Designing a minibinder for an EFTu/EF1A C-terminal domain protein

The surface this binder covers is a patch of strands bordered by loops, where methionines and other nonpolar side chains lie among polar groups and a run of glycines. It belongs to a translation elongation factor EFTu/EF1A C-terminal domain-containing protein from Paenibacillus.

The target sequence, which may be one domain of that protein: MLKLVAEVNFLPENEGGMTKDIFSGLMVSFNVNGELIMCKISLGEEDDKRVISKGEKHIVHIELPYGEVFKDLIVPNYVFNLNGGGRIIGKGIVLDI

The starting design, a 71-residue minibinder: DIEREIERLIKEGDEAALEEIIEIARELGEDDYIKEIRAHLRQAEEAGDKEALKDIFAFVEFNLSDILERQ

Folding the sequences together gives this model.
Amino acid sequence: MLKLVAEVNFLPENEGGMTKDIFSGLMVSFNVNGELIMCKISLGEEDDKRVISKGEKHIVHIELPYGEVFKDLIVPNYVFNLNGGGRIIGKGIVLDI
Amino acid sequence: DIEREIERLIKEGDEAALEEIIEIARELGEDDYIKEIRAHLRQAEEAGDKEALKDIFAFVEFNLSDILERQ
């Protein structure tokens, strides 16, 4: 389990992003050097279902159940894509571990 | 219909149900999504995570429903 804080921006639908609303607690893929690993993204410490607005920057918590194997790559200032539904749906940068 | 089938499979939540989900995704032409699911399953197996199907089905539920909404 790897836990981090990141700034993310989920792409609007017209840029290829999700059609559904994005909620705190969503499960998507974190792209590390082309490897897609499972992650959970939340706005806060509690499991709330608050909407994460697309096209805007958000500070989020990310949990990666199998991310420990990439701990040498996933460090502050690491730039990454988020994938879901078979496509890129967001972008981010690691702020803190 | 396809949405009800998927809801049933998610409730079943086992390996056989996941393979049926993958077959539905293949019929929809969602090969890249299948690669995502397979990658998550492989990573869980490599980690020895015997409880991984629960998280994989949570991933499937959100992402596949988005795919269907795009249709």
């Amino acid at each position: 389990m790897l836990k981090l804080v990141a700034e993310v921006n989920f792409l609007p639908e017209n840029e290829g992003g999700m059609t559904k609303d994005i909620f705190s607690g969503l499960m998507v893929s974190f792209n590390v050097n082309g490897e897609l690993i499972m992650c959970k993204i939340s706005l806060g410490e509690e499991d709330d279902k608050r909407v994460i607005s697309k096209g805007e920057k958000h500070i989020v918590h990310i949990e990666l159940p199998y991310g420990e194997v990439f701990k040498d790559l996933i460090v502050p200032n690491y730039v990454f894509n988020l994938n879901g539904g078979g496509r890129i749906i967001g972008k981010g940068i690691v702020l803190d571990i | 219909d396809i949405e009800r089938e998927i809801e049933r499979l998610i409730k079943e939540g086992d390996e056989a149900a996941l393979e049926e989900i993958i077959e539905i995704a293949r019929e929809l032409g969602e090969d890249d999504y299948i690669k995502e699911i397979r990658a998550h399953l492989r990573q869980a197996e490599e980690a020895g995570d015997k409880e991984a199907l629960k998280d994989i089905f949570a991933f499937v539920e959100f992402n596949l429903s988005d795919i269907l909404e795009r249709q």

The binder meets the target mainly through its third and fourth helices, and each variant adds one mutation to the best design so far. All structures and binding effects here are computed, and it would take experiments to confirm them.

On helix 4, the binder's Ser65 rests against target Lys20. If Ser65 to Gly were made, would the binder be expected to lose grip?

Result: No, its predicted grip stays about the same. Glycine only grazes Lys20, suggesting that the serine contact adds little. The starting design is retained.

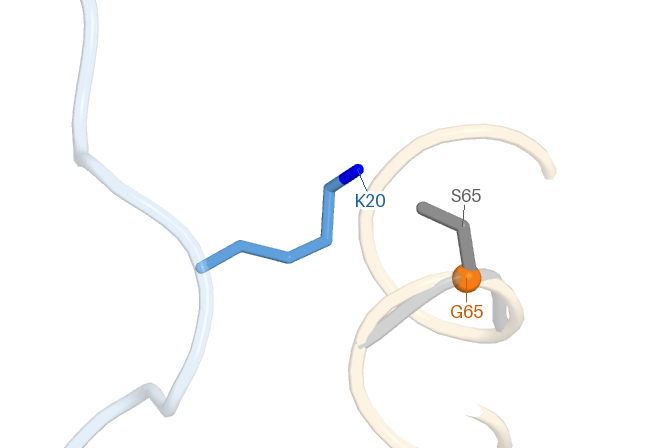
Ser65 to Gly beside target Lys20, with the old side chain in gray, the new in orange and target residues in blue. Throughout, dashed lines are the polar contacts of just the one model drawn; some don't hold up in repeat predictions, and the text doesn't count them.

The binder's Leu64, also on helix 4, has no lasting contact with the target. After Leu64 to Phe, does the modelled binder bind more or less avidly?

Result: Apparently neither; predicted binding looks unchanged. Phenylalanine finds no steady partner on the target either, which probably explains the indifference. Leucine stays.

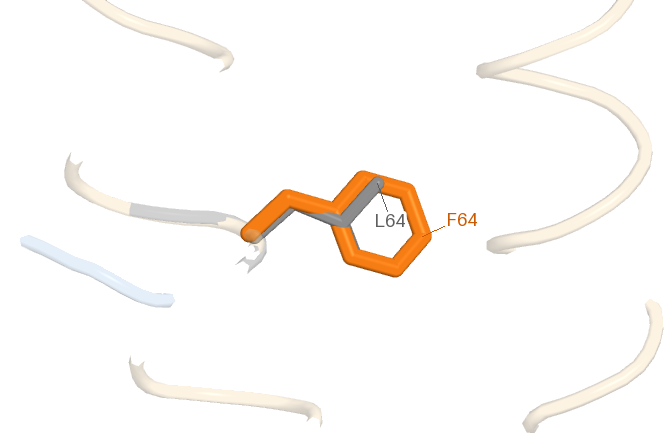
Leu64 to Phe, with no target residue near enough to be drawn.

Binder Phe59, on helix 4, lies against the target's strand residues Met27 and Val28. True or false: Phe59 to Ile weakens predicted binding.

Result: False, the binder is predicted to become stronger. Isoleucine keeps Met27 and exchanges Val28 for target Met38, so a compact, branched side chain may fit these flexible methionines better than a flat ring. Ile59 is carried forward.

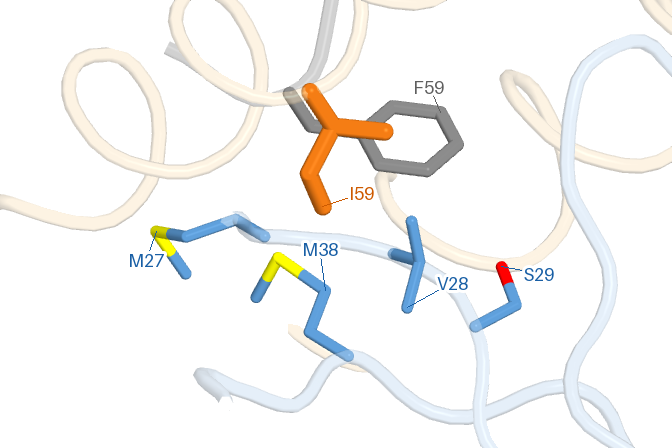
Phe59 to Ile among target Met27, Val28, Ser29 and Met38.

On helix 3, binder His40 hydrogen bonds to target Ser29 and leans on target Met38. Which direction does computed binding move with His40 to Ile?

Result: Downward, by the prediction. Isoleucine still meets Met38, but its side chain cannot hydrogen bond, and leaving the Ser29 hydroxyl without this partner is a likely part of the cost. Histidine stays.

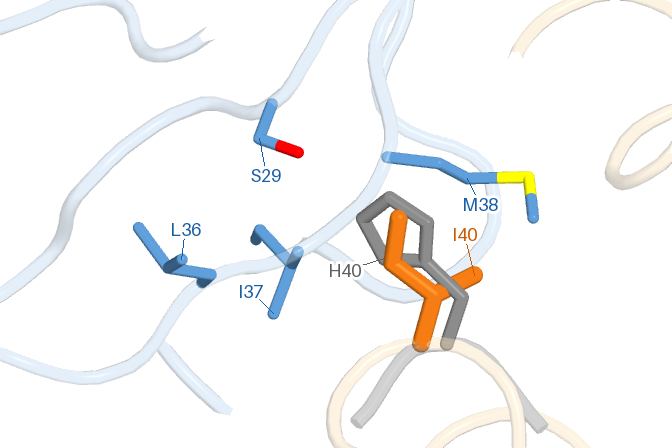
His40 to Ile facing target Ser29, Leu36, Ile37 and Met38.

Binder Asp66, on helix 4, touches target Met18 and Lys20, hydrogen bonds to the backbone of target Thr19 and Lys20, and forms a salt bridge with target Arg87. Would Asp66 to Asn loosen the modelled grip?

Result: No, the predicted grip is much the same. Asparagine gives up the salt bridge but keeps the backbone hydrogen bonds and nestles along the same loop, so the charge appears dispensable. The mutation is not adopted.

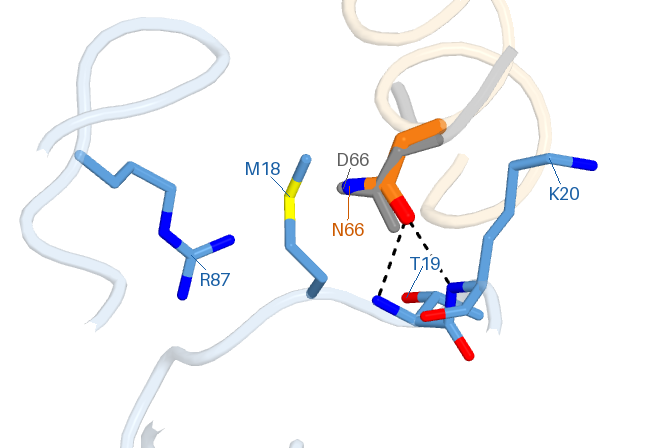
Asp66 to Asn with target Met18, Thr19, Lys20 and Arg87.

Asp66 to Ser shortens the same binder side chain that links the target's loop and Arg87. Is binding expected to be more or less avid?

Result: Less avid, the prediction suggests. Serine retains only the contact with target Met18. Since asparagine does without the salt bridge, the likelier problem is that serine is too short to reach the loop's backbone. Asp66 remains.

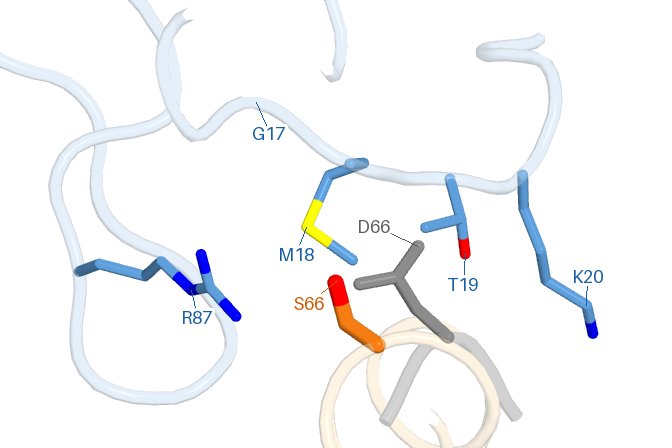
Asp66 to Ser with target Gly17, Met18, Thr19, Lys20 and Arg87.

Binder Tyr33, on helix 3, lies over the target's loop residues Gly85 and Gly86. True or false: Tyr33 to Phe makes for a weaker binder in the model.

Result: False, predicted binding strengthens. Phenylalanine merely brushes Gly86, while binder His40, Ala58 and Ile59 gain contacts with target Leu36, Met27 and Val28, respectively. Removing the hydroxyl may let the helices settle differently on the strands. Phe33 joins Ile59 in the best design so far.

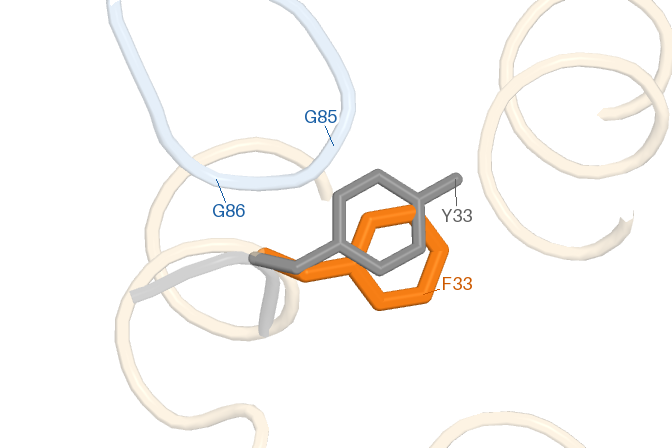
Tyr33 to Phe beside target Gly85 and Gly86.

Near the end of helix 4, binder Glu69 touches target Thr19 and forms a salt bridge with target Lys20. Which way does predicted binding move with Glu69 to Ala?

Result: Downward, as computed. Alanine scarcely reaches Thr19 and has no charge to offer Lys20, so this loop seems to favor a longer, polar partner. Glu69 is kept.

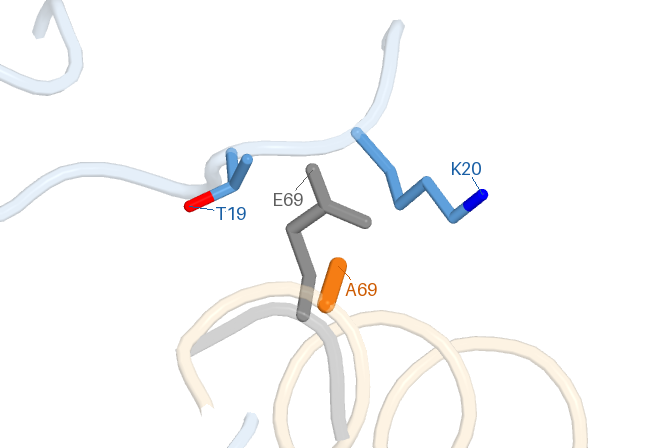
Glu69 to Ala beside target Thr19 and Lys20.

Binder Arg70, next along the helix, sits against target Thr19 and Arg87, bringing like charges close together. If Arg70 to Lys were made, would the modelled binder lose grip?

Result: Yes, its predicted grip would loosen. Lysine still touches Thr19 and stays near the charge of Arg87, but no longer lies against that side chain. Arginine's broad, flat tip may provide contact that offsets the repulsion. Arg70 stays.

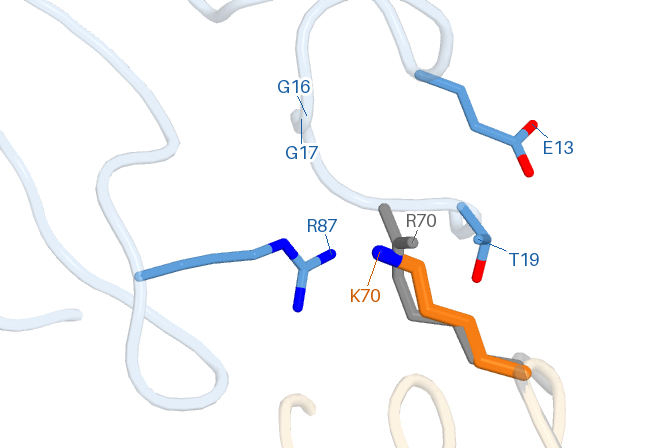
Arg70 to Lys with target Glu13, Gly16, Gly17, Thr19 and Arg87.

In the best design so far, binder His40 hydrogen bonds to target Ser29 and touches target Leu36, Ile37 and Met38. After His40 to Arg, is computed binding more or less avid?

Result: Far less avid, the prediction suggests. Arginine keeps the Ser29 bond and Met38 but loses Leu36 and Ile37, and binder Gln43 loses its hydrogen bond to target Glu35. Bonding to Ser29 is evidently not enough; a long, charged side chain probably fits poorly here. The mutation is dropped.

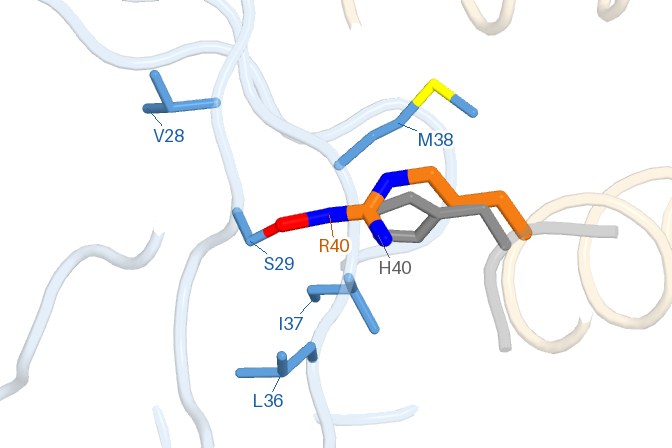
His40 to Arg facing target Val28, Ser29, Leu36, Ile37 and Met38.

His40 to Met replaces that same binder ring, and its bond to target Ser29, with a flexible nonpolar chain. True or false: this weakens predicted binding.

Result: True, it is predicted to be far weaker. Methionine holds on to target Met38 alone. Together, the isoleucine, arginine and methionine variants suggest that the site needs both histidine's compact shape and its hydrogen bonding. His40 remains.

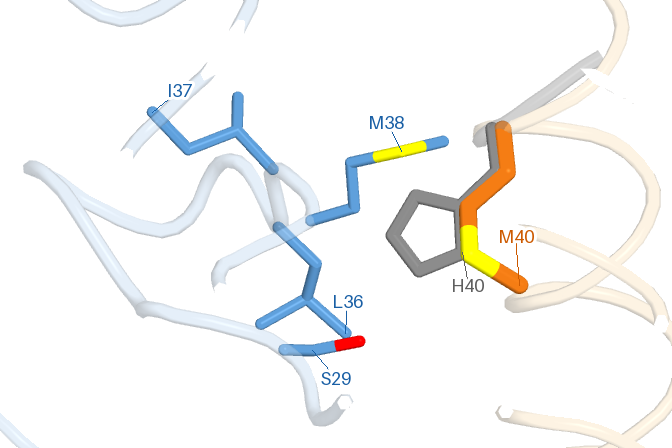
His40 to Met facing target Ser29, Leu36, Ile37 and Met38.

Binder Phe62, on helix 4, reaches a nonpolar cluster of target Met18, Ile22, Leu26 and Val28. Which direction does modelled binding move with Phe62 to Pro?

Result: Upward, in the prediction. Proline only skims target Met18 and Lys20. Elsewhere, binder Glu36 gains a hydrogen bond to the backbone of target Gly85, and binder His40 settles against target Ser29. Proline often bends a helix and might reseat the binder, but the contacts do not really explain a gain after so much nonpolar contact is lost. Pro62 is carried forward with Phe33 and Ile59.

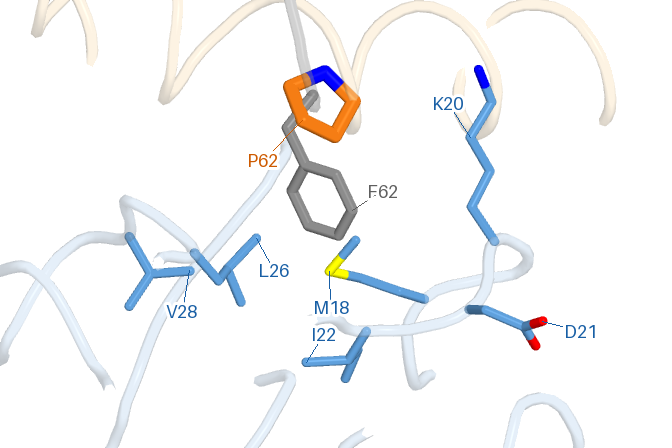
Phe62 to Pro near target Met18, Lys20, Asp21, Ile22, Leu26 and Val28.

Binder Arg42, on helix 3, forms a salt bridge with target Glu35. Would the Arg42 to Ile variant be expected to lose grip?

Result: No, its predicted grip hardly changes. Isoleucine makes no lasting target contact, so the bridge seems to be worth little, as is common for charge pairs exposed to water. With no gain, Arg42 stays.

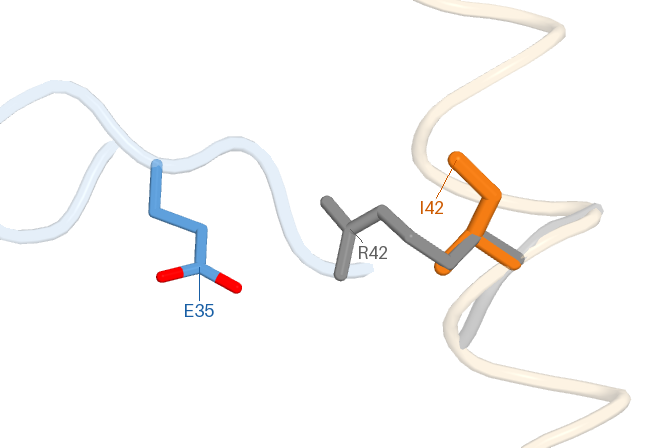
Arg42 to Ile opposite target Glu35.

Binder Phe33 now rests on target Gly85. After Phe33 to Lys, does the modelled binder bind more or less avidly?

Result: Much less avidly, by the prediction. Lysine touches Gly85 and even hydrogen bonds to its backbone, but brings a positive charge near target Arg87. Both repulsion and the loss of the ring could contribute. Phe33 is kept.

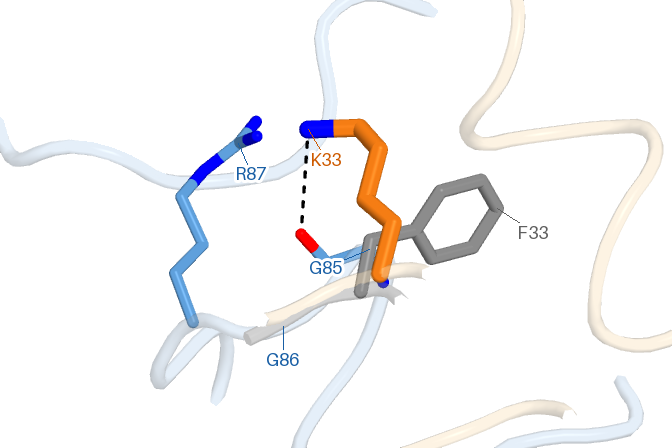
Phe33 to Lys beside target Gly85, Gly86 and Arg87.

Binder Ala58, on helix 4, touches target Met27. True or false: Ala58 to Trp makes predicted binding weaker.

Result: True, computed binding weakens. The much larger tryptophan still meets only Met27, and neighboring binder Ile59 loses target Val28. The added bulk may disturb the fit on this strand. Alanine stays.

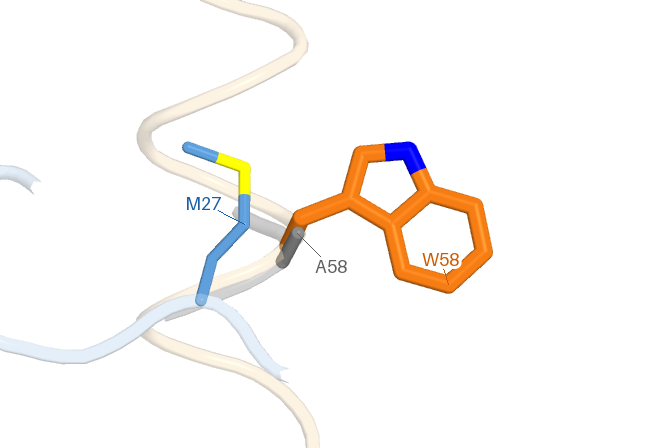
Ala58 to Trp beside target Met27.

Phe33 to Leu swaps the binder's ring on target Gly85 for a branched nonpolar side chain. Which way does computed binding move?

Result: Sharply downward, in the prediction. Leucine still touches Gly85, but binder Glu36 and His40 sit less snugly against target Ser29. With lysine also faring badly, the ring's shape may help position helix 3, though its direct contacts do not show how. Phe33 remains.

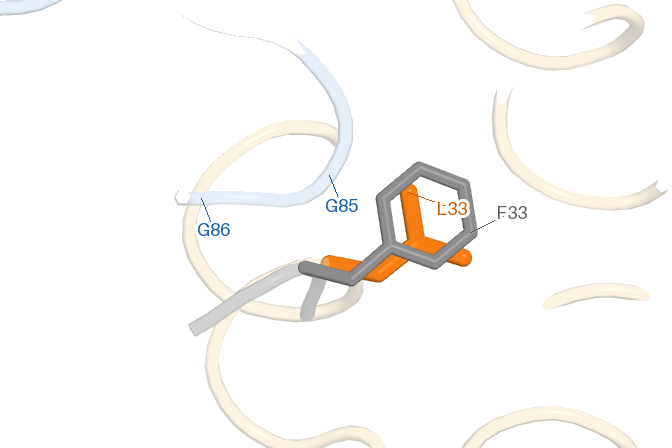
Phe33 to Leu beside target Gly85 and Gly86.

Binder Asp49, in the loop between helices 3 and 4, touches and hydrogen bonds to the target's Tyr66. If Asp49 to Phe were made, would the modelled grip slacken?

Result: Yes, the predicted grip would loosen greatly. Phenylalanine finds no steady contact on the target, and binder Gln43 also parts from Tyr66. Binder Asp55 picks up a hydrogen bond to that tyrosine, apparently without replacing the loop's polar anchor. Asp49 stays.

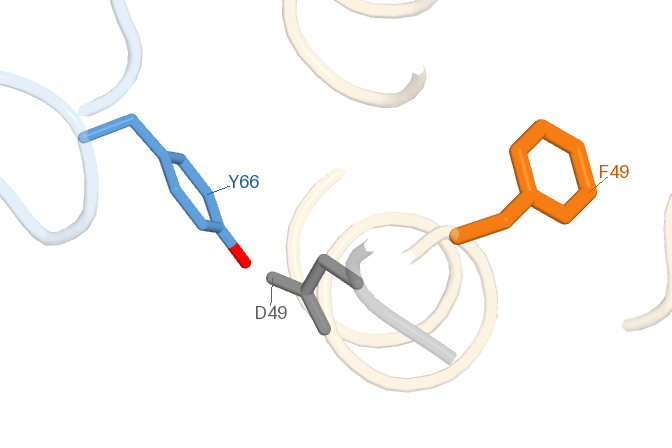
Asp49 to Phe near target Tyr66.

The best design overall combines Tyr33 to Phe, Phe59 to Ile and Phe62 to Pro. It is predicted to bind far better than the starting design, and its interface is modelled with confidence.

The final sequence: DIEREIERLIKEGDEAALEEIIEIARELGEDDFIKEIRAHLRQAEEAGDKEALKDIFAIVEPNLSDILERQ

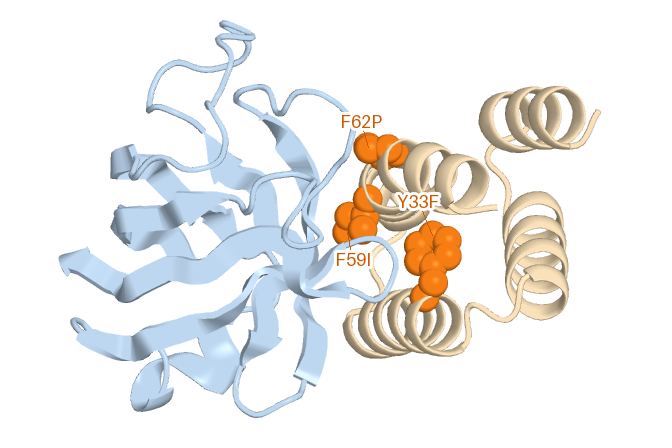
The final complex, with the target in pale blue, the binder in pale orange and the side chains that differ from the start as orange spheres.

Against this target, the predictions favor a binder that combines well-placed polar groups with modest nonpolar ones. On helix 3, they favor histidine at 40, which shares target Ser29 with the unvaried binder Glu36, and phenylalanine at 33 beside the target's glycine loop. In the connecting loop, aspartate at 49 suits target Tyr66. On helix 4, a small residue at 58 and isoleucine at 59 suit the target's methionines, and proline is preferred to phenylalanine at 62 for uncertain reasons. Toward the binder's end, the predictions favor aspartate or asparagine at 66 to reach the backbone around target Thr19, glutamate at 69 and arginine at 70.

Binder positions 42, 64 and 65 tolerate the mutations tried, and the salt bridges from 42 and 66 appear optional. The predictions advise against replacing His40, trading the ring at 33 for lysine or leucine, putting a bulky aromatic at 49 or 58, shortening the side chains at 66 or 69, and treating lysine as a substitute for Arg70.